Side-chain replacements in an antibody Fv against a pyridoxamine 5'-phosphate oxidase family protein

The target was a bacterial pyridoxamine 5'-phosphate oxidase family protein.

Target sequence: MAQTNDHEMVSIYPFSDEEVDQLMDHSNECVLMWATRDGWPVGVTHAFVWRDGKVWLTFGSHRHRAEAIRRDPRVSVVVSSAGYPRRSSKGMPSGSITMKGRGEFFDDDHTKHWFYRASAVRDFPTRDP

Starting Fv, with VH and VL each numbered sequentially: VH: EVKLHQSGAELVNPGASVKISCKAPGYTFDIHPTEWVKQRPGHGLEWIGEILPFLDLTNYNEKFKDKATFTADTSSNTAYMQLSSLTSDDSAVYYCAKISFLYWGQGTTVTVSS VL: DIELTQSPSSMYASLGERVTITCKASQDVGKYLNWFQQKPGKSPKTLIYHASNLMDGVPSRFSGSGSGQDYSLIISSLEFEDMGIYYCLQAYDLPLTFGGGTKLELK

Predicted structure:
Amino acid sequence: MAQTNDHEMVSIYPFSDEEVDQLMDHSNECVLMWATRDGWPVGVTHAFVWRDGKVWLTFGSHRHRAEAIRRDPRVSVVVSSAGYPRRSSKGMPSGSITMKGRGEFFDDDHTKHWFYRASAVRDFPTRDP
Amino acid sequence: EVKLHQSGAELVNPGASVKISCKAPGYTFDIHPTEWVKQRPGHGLEWIGEILPFLDLTNYNEKFKDKATFTADTSSNTAYMQLSSLTSDDSAVYYCAKISFLYWGQGTTVTVSS
Amino acid sequence: DIELTQSPSSMYASLGERVTITCKASQDVGKYLNWFQQKPGKSPKTLIYHASNLMDGVPSRFSGSGSGQDYSLIISSLEFEDMGIYYCLQAYDLPLTFGGGTKLELK
């Protein structure tokens, strides 16, 4: 199972543990960053699920990022309040966090089931009939 | 608002089978699980299981693994639950739900006659 | 299986009263906890998802809170149309499970 991303959080204002959960629960996207073979830092914006203190993502196993993270699993993840849906930003903390961690790959049916169930709420526009 | 439309009420004999349908809007059908729920007076709500057509995956509550079978038809955006070997204990209202239970079907009443 | 215990199982309340319904899980459900309302002869209607997010079209007098094992549904000022049965559901781990329900009746 994907477990702990090593966390190093940087914001203009200190976040409490609850504010971290609020930011991570409400932001729809992160920036996932990894190192290329030549050591260049690269990144993409990506949807995610926050669960069990971890950032969970899905992407094709054949993608360059999958190969790079298998080679060197050190990654960074940035989540910011800029990723809040407009209707969910009221009363939520502003700013961003940067997490350092290690990527771990999972393809078991149990992980897939809960991931797609959880992500459906984020993917599906609840107000769009 | 997502509208889920279930097939109509069923009155069936013991030992028979029934197949309940749940039609969803097409734009999210295969990538979001369809959940199935049983409701009887005095027994509350029970999760029967789910189907995720995108990955061809099903999960059944152990209580229902020998009772229910899920299928889906992506071309018509319709999920199906078949209930087999019906007994009086299977008389209930059955619901489908989608998007992590944010949206519920109207329910299908199944009555197993004596 | 994760057991959800709702309290109270039934209650009477007056119009305008603040109502709190609780749902206690037998283990941490990570805020994957929904609240539903069901009126007689109708299908369930989801009010709250992911512990605290209000569904579109649900009046702002409804709110949800909680984390870990302890969750609450709050109606800040009871209205006549709020009578019915309220359920919680955990969507954290299999099998998915529901609370036993709380019947809310007007005093």
């Amino acid at each position: 199972m994907a477990q702990t991303n090593d966390h190093e959080m940087v914001s203009i204002y200190p976040f409490s543990d609850e504010e971290v959960d609020q930011l991570m629960d409400h932001s729809n996207e992160c920036v996932l960053m990894w190192a290329t073979r030549d050591g260049w830092p690269v990144g993409v914006t990506h949807a995610f699920v926050w669960r069990d203190g971890k950032v969970w993502l899905t992407f094709g196993s054949h993608r360059h990022r999958a190969e790079a993270i298998r080679r060197d699993p050190r990654v960074s993840v940035v989540v910011s309040s800029a990723g809040y849906p407009r209707r969910s930003s009221k009363g939520m903390p502003s700013g961003s966090i940067t997490m350092k961690g290690r990527g771990e790959f999972f393809d078991d049916d149990h992980t897939k089931h809960w991931f797609y169930r959880a992500s459906a709420v984020r993917d599906f526009p609840t107000r769009d009939p | 608002e997502v509208k889920l439309h279930q097939s109509g009420a069923e009155l069936v004999n013991p030992g028979a089978s029934v197949k309940i349908s749940c039609k969803a809007p097409g734009y999210t059908f295969d990538i979001h699980p369809t959940e199935w729920v049983k409701q009887r007076p005095g027994h509350g709500l029970e999760w029967i299981g789910e189907i995720l057509p995108f990955l061809d995956l099903t999960n059944y509550n152990e209580k229902f693994k020998d009772k229910a079978t899920f299928t889906a038809d992506t071309s018509s955006n319709t999920a199906y639950m078949q209930l087999s070997s019906l007994t009086s204990d299977d008389s209930a209202v059955y619901y489908c739900a989608k998007i992590s239970f944010l949206y519920w079907g109207q329910g299908t009443t199944v009555t197993v006659s004596s | 299986d994760i057991e959800l215990t709702q309290s109270p199982s039934s209650m009477y309340a007056s119009l305008g009263e603040r109502v709190t319904i609780t749902c206690k899980a037998s283990q941490d459900v990570g805020k994957y906890l929904n609240w539903f309302q069901q009126k007689p002869g109708k299908s369930p209607k989801t009010l709250i998802y992911h512990a605290s997010n209000l569904m579109d079209g649900v009046p702002s007098r409804f709110s949800g809170s909680g984390s870990g094992q302890d969750y609450s549904l709050i109606i800040s000022s009871l209205e006549f149309e709020d009578m019915g049965i309220y359920y919680c559901l955990q969507a954290y781990d299999l099998p998915l499970t529901f609370g036993g329900g709380t019947k809310l009746e007007l005093k």

Every structure and every effect on binding described here was a computational prediction, not a measurement.

1. VH F54Y, in CDR-H2, was evaluated for its effect on binding, and the computed call was neutral. Tyrosine lay against target Tyr116 just as phenylalanine had, and its extra hydroxyl found no new partner. We kept the starting design.

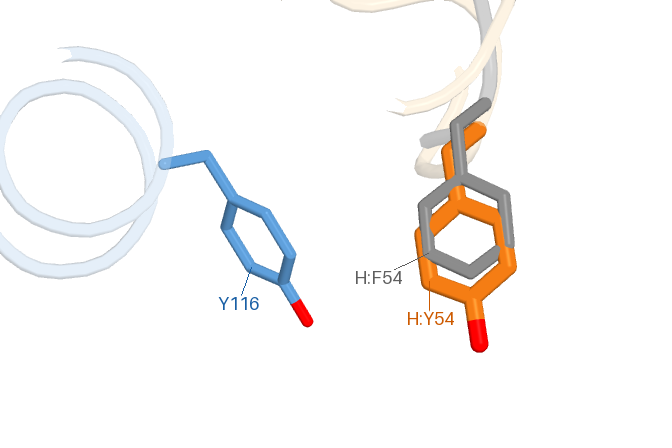
VH F54Y is shown beside target Tyr116, with the old side chain gray, the new one orange and target residues blue. Throughout, dashed lines are the polar contacts of just the one model drawn; the text follows the consensus of the predictions, so the two can differ.

2. There was reason to expect that VH H32S/L57S made binding stronger. In CDR-H2, Leu57 had rested against target Asp109 and His113, whereas serine hydrogen-bonded to both, suggesting that this polar patch suited a small hydroxyl group. In CDR-H1, Ser32 gave up most of histidine's contact with target Ala120 and Phe124. Neither replacement could be credited alone, and the pair became the best design so far.

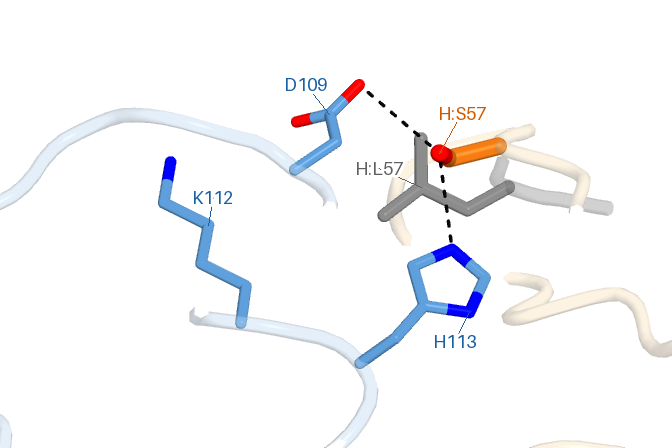
VH L57S is shown with target Asp109, Lys112 and His113.

3. When introduced into this binder, VH P33M/S57L/I99A greatly impaired predicted binding. Leu57 could not make serine's hydrogen bonds, and Ala99 in CDR-H3 no longer reached target Val121. Met33 in CDR-H1 touched target His113, where proline had touched Arg117. The Fv also shifted on the target, making the blame hard to divide, and we discarded all three.

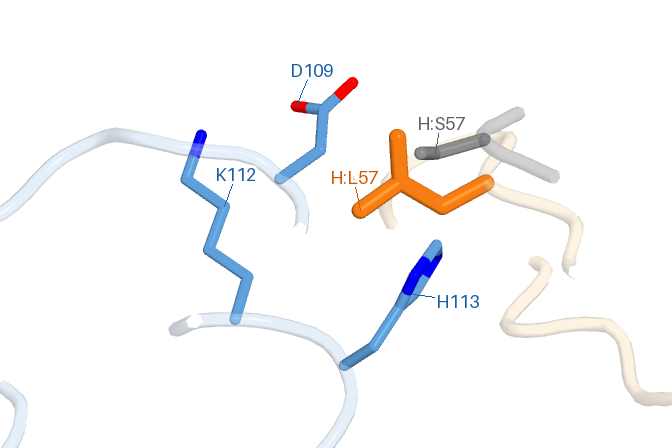
VH S57L is shown with target Asp109, Lys112 and His113.

4. Our model suggested that VH N59R with VL L94V/L96F hindered recognition of the target. Arg59 in CDR-H2 reached target His110 but lost asparagine's hydrogen bond to His113. In CDR-L3, the shorter Val94 only grazed target His110, while Phe96 kept leucine's contact with Arg117. A looser fit along this helix may have been the cost, and the set was dropped.

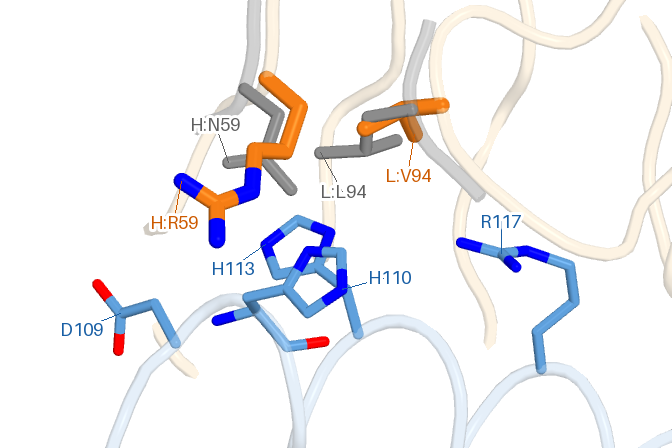
VH N59R and VL L94V are shown with target Asp109, His110, His113 and Arg117.

5. For VH T58Q/L102F with VL Y32L, the computed call was strongly unfavorable. Tyr32 in CDR-L1 had hydrogen-bonded to the backbone of target Trp50 and leaned on Arg51 and Ala118. Leucine, shorter and without a hydroxyl, kept only the Arg51 contact. That was the likeliest cause, since VH 58 still skimmed target His113 and VH 102 still met Val121. None was retained.

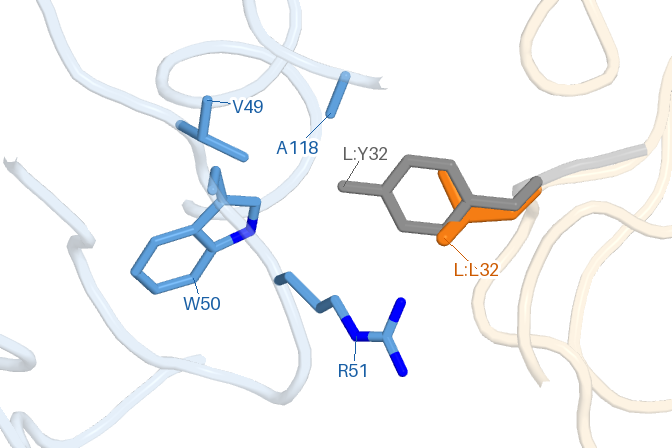
VL Y32L is shown with target Val49, Trp50, Arg51 and Ala118.

6. VH S57F/I99S was expected to make binding much weaker. Phe57 covered target His113 but could hydrogen-bond to neither it nor Asp109. Ser99 scarcely reached the hydrophobic patch of target Ala120, Val121 and Phe124 that isoleucine had covered. With bulk at a polar site and a hydroxyl at a nonpolar one, the Fv moved. We rejected the pair.

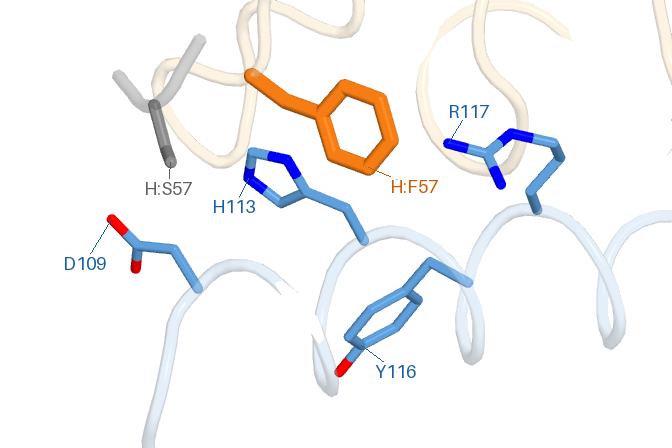
VH S57F is shown with target Asp109, His113, Tyr116 and Arg117.

7. Introducing VH Y103R, in CDR-H3, improved predicted binding. Tyrosine had hardly touched target Phe124, but arginine settled against it, and a long, positively charged side chain can pair well with an aromatic ring. VH Leu102 also reached that ring as VH Val2 and Thr28 left it, and VL His50 gained a hydrogen bond to target Asp25. This became the best design so far.

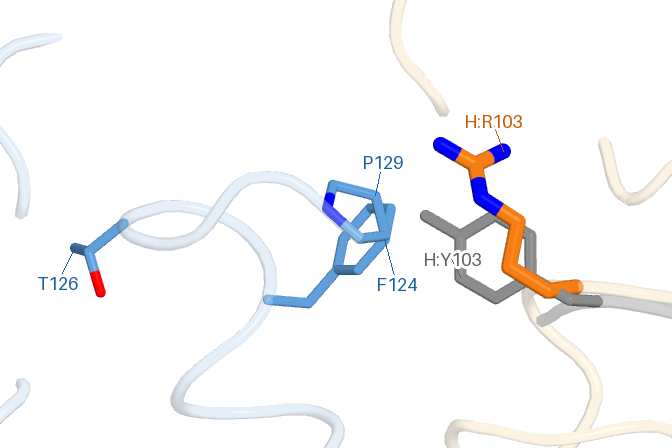
VH Y103R is shown with target Phe124, Thr126 and Pro129.

8. Our model suggested that VH S32I/L52N with VL D56Y hindered recognition. In CDR-H2, Asn52 largely lost leucine's contact with target His113 and Tyr116. In CDR-L2, Tyr56 traded aspartate's salt bridge with target Arg87 for packing on Arg87, Asp128 and Pro129 and a hydrogen bond to Asp128. Those gains, and the contact of VH Ile32 with target Ala120, apparently fell short of the losses. We kept none of the three.

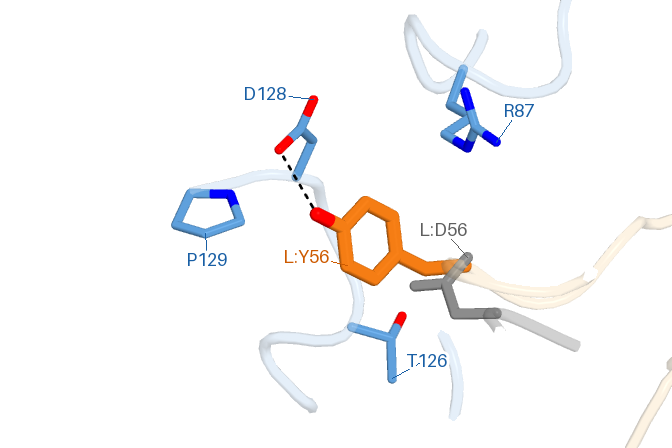
VL D56Y is shown with target Arg87, Thr126, Asp128 and Pro129.

9. We evaluated VH S32V/L102I with VL N53Q, and the computed call was neutral. VH Val32 gained contact with target Ala120 and Phe124, while VH Ile102 kept Val121 but let go of Phe124. The longer Gln53 in CDR-L2 rested more fully on target His26. These small changes may have cancelled out, and the best design so far stood.

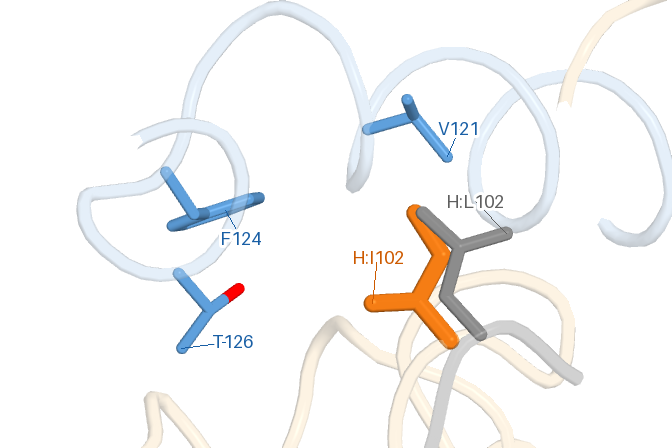
VH L102I is shown with target Val121, Phe124 and Thr126.

10. There was reason to expect that VH F54K made binding neither stronger nor weaker. Lysine lay against target Tyr116 as the ring had, presumably through its long hydrocarbon stem. This contact therefore did not seem to need an aromatic residue. Phenylalanine stayed.

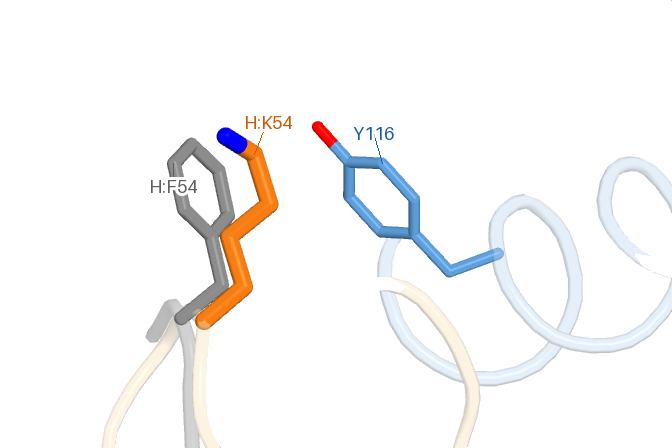
VH F54K is shown with target Tyr116.

11. Introduced on its own, VH I99S impaired predicted binding. Isoleucine had spanned target Ala120, Val121 and Phe124, whereas serine reached only Ala120. This isolated a replacement from round 6 and, consistent with alanine in round 3, suggested that the patch needed a sizeable hydrophobic side chain. We kept isoleucine.

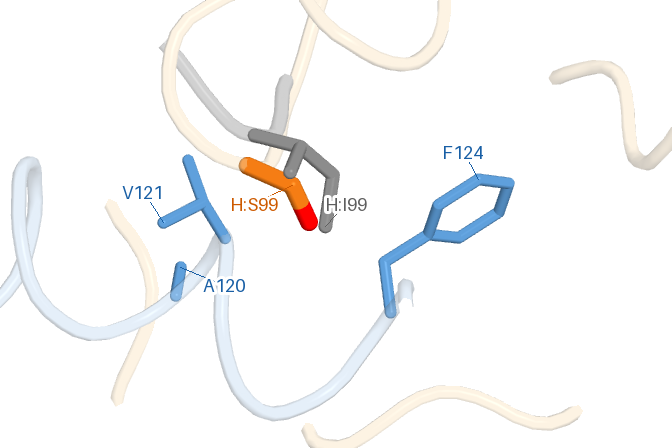
VH I99S is shown with target Ala120, Val121 and Phe124.

12. Our model suggested that VH F54W with VL Y92W severely hindered recognition. Tyr92 in CDR-L3 had lain against target Arg51 and Asp52 and hydrogen-bonded to both, while VH Phe54 had met target Tyr116. The variant could not be placed reliably on the target, so there were no new contacts to explain the result. Either bulky tryptophan might have been responsible, and both were dropped.

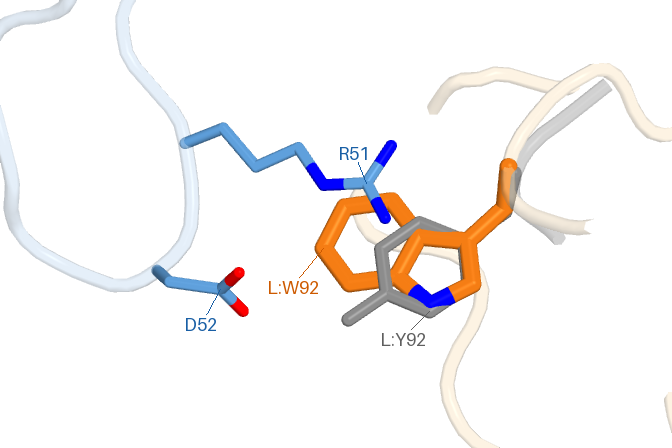
VL Y92W is shown with target Arg51 and Asp52.

13. The computed call on VH S100N with VL Y92D was strongly unfavorable. VL Asp92 kept the backbone hydrogen bond to target Arg51 and added a salt bridge. However, it lost tyrosine's packing and its hydrogen bond to target Asp52, and brought a like charge near that aspartate. Asn100 in CDR-H3 added target Val121 to the existing Arg117 contact. Losing the tyrosine seemed the more plausible cause, and we discarded the pair.

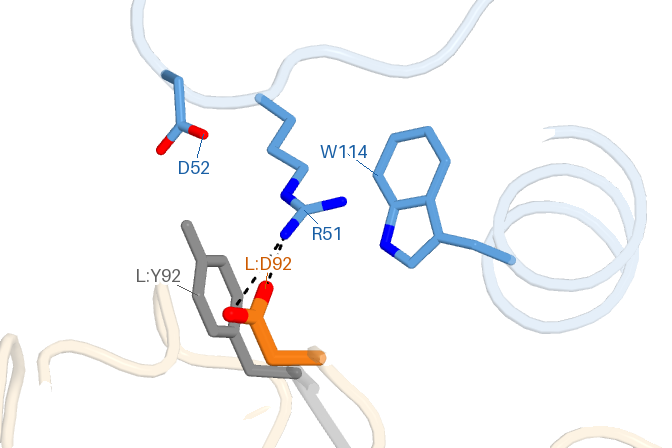
VL Y92D is shown with target Arg51, Asp52 and Trp114.

14. We had reason to expect that VH P33S/R103T with VL A91I made binding weaker. VH Ser33 retained little of proline's contact with target Arg117, and Ile91 in CDR-L3 lost the backbone hydrogen bond that alanine had made to the same arginine. VH Thr103 still touched target Phe124. A poorer hold on Arg117 was one possible explanation, and the set was not carried forward.

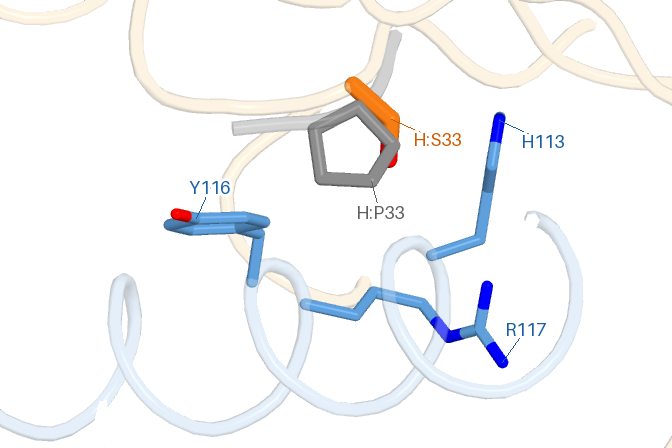
VH P33S is shown with target His113, Tyr116 and Arg117.

15. When introduced into CDR-H2, VH T58D had essentially no effect on predicted binding. Threonine and aspartate both merely brushed target His113, so the position was probably too peripheral for the new charge to matter. Threonine remained.

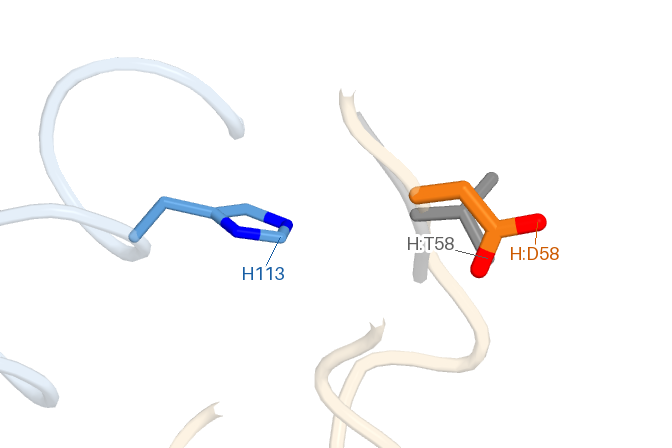
VH T58D is shown with target His113.

16. Our model suggested that VH S32H/F54I/S57L hindered recognition. VH Ile54 still met target Tyr116, and VH His32 regained Ala120. VH Leu57 lay across target Asp109, Lys112 and His113 but lost the hydrogen bonds. Undoing both round 2 replacements again pointed to the value of serine at 57, without isolating it. We rejected the set.

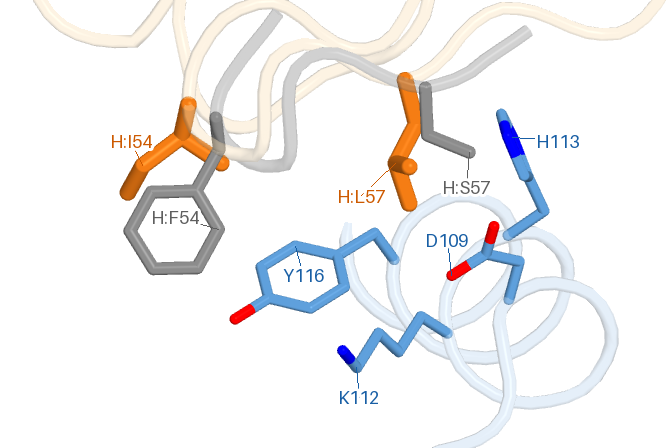
VH S57L and F54I are shown with target Asp109, Lys112, His113 and Tyr116.

17. VH N59S with VL A91W/L94T was evaluated, and the computed call was favorable. Unlike isoleucine in round 14, VL Trp91 preserved the backbone hydrogen bond to target Arg117, and its broad ring covered Arg117, Ala118 and Val121. VH Ser100 gained a hydrogen bond to the backbone of that arginine, although VH Glu35 lost its salt bridge to it. VH Ser59 and VL Thr94 loosened their contacts with target His113 and His110, respectively. Tryptophan was thus the likely, though unproven, source of the gain, and all three were kept.

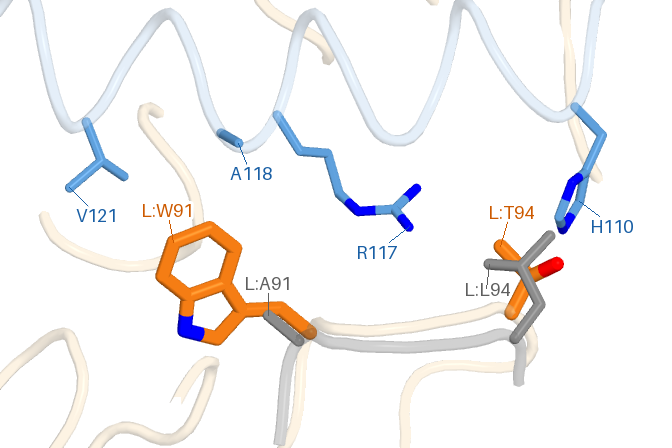
VL A91W and L94T are shown with target His110, Arg117, Ala118 and Val121.

The best design overall carried VH H32S/L57S/N59S/Y103R and VL A91W/L94T. It was predicted to bind far better than the starting Fv, with a confidently modelled interface.

Final sequence: VH: EVKLHQSGAELVNPGASVKISCKAPGYTFDISPTEWVKQRPGHGLEWIGEILPFLDSTSYNEKFKDKATFTADTSSNTAYMQLSSLTSDDSAVYYCAKISFLRWGQGTTVTVSS VL: DIELTQSPSSMYASLGERVTITCKASQDVGKYLNWFQQKPGKSPKTLIYHASNLMDGVPSRFSGSGSGQDYSLIISSLEFEDMGIYYCLQWYDTPLTFGGGTKLELK

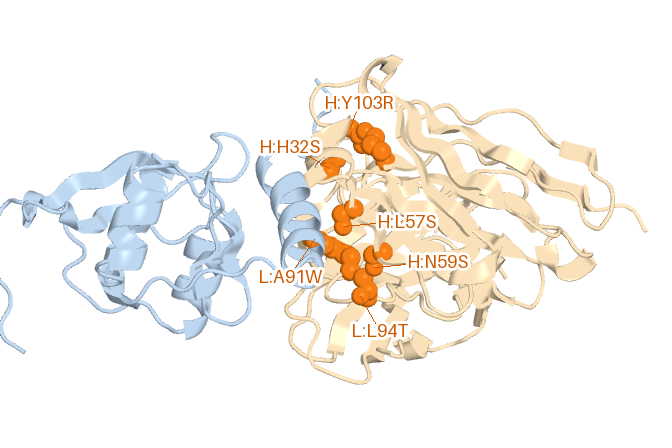
The whole final complex is shown with the target pale blue, the binder pale orange and the side chains that differ from the start as orange spheres.

So what did this target want? The predictions favored a binder that matched the changing chemistry along the helix from Asp109 to Val121. At the polar end, they favored a small hydrogen-bonding residue at VH 57 for target Asp109 and His113, with VH Leu52 against His113 and Tyr116. Around target Arg117, the favored design had a salt bridge from VH Glu50, packing from VH Pro33 and VL Leu96, and a broad aromatic ring at VL 91. At the far end, the predictions favored hydrophobic isoleucine at VH 99 across target Ala120, Val121 and Phe124, and arginine at VH 103 against Phe124, the two preferences shown by single replacements. Beside the helix, they favored tyrosines at VL 32 and 92, which both packed and hydrogen-bonded along target Trp50 to Asp52.

VH 54 tolerated tyrosine or lysine, and VH 58 aspartate, with no predicted gain. The predictions argued against shrinking VH 99 and, on the evidence of combined replacements, against large hydrophobic residues at VH 57, losing VH Pro33 or Leu52, and replacing either of those VL tyrosines, even in exchange for a salt bridge.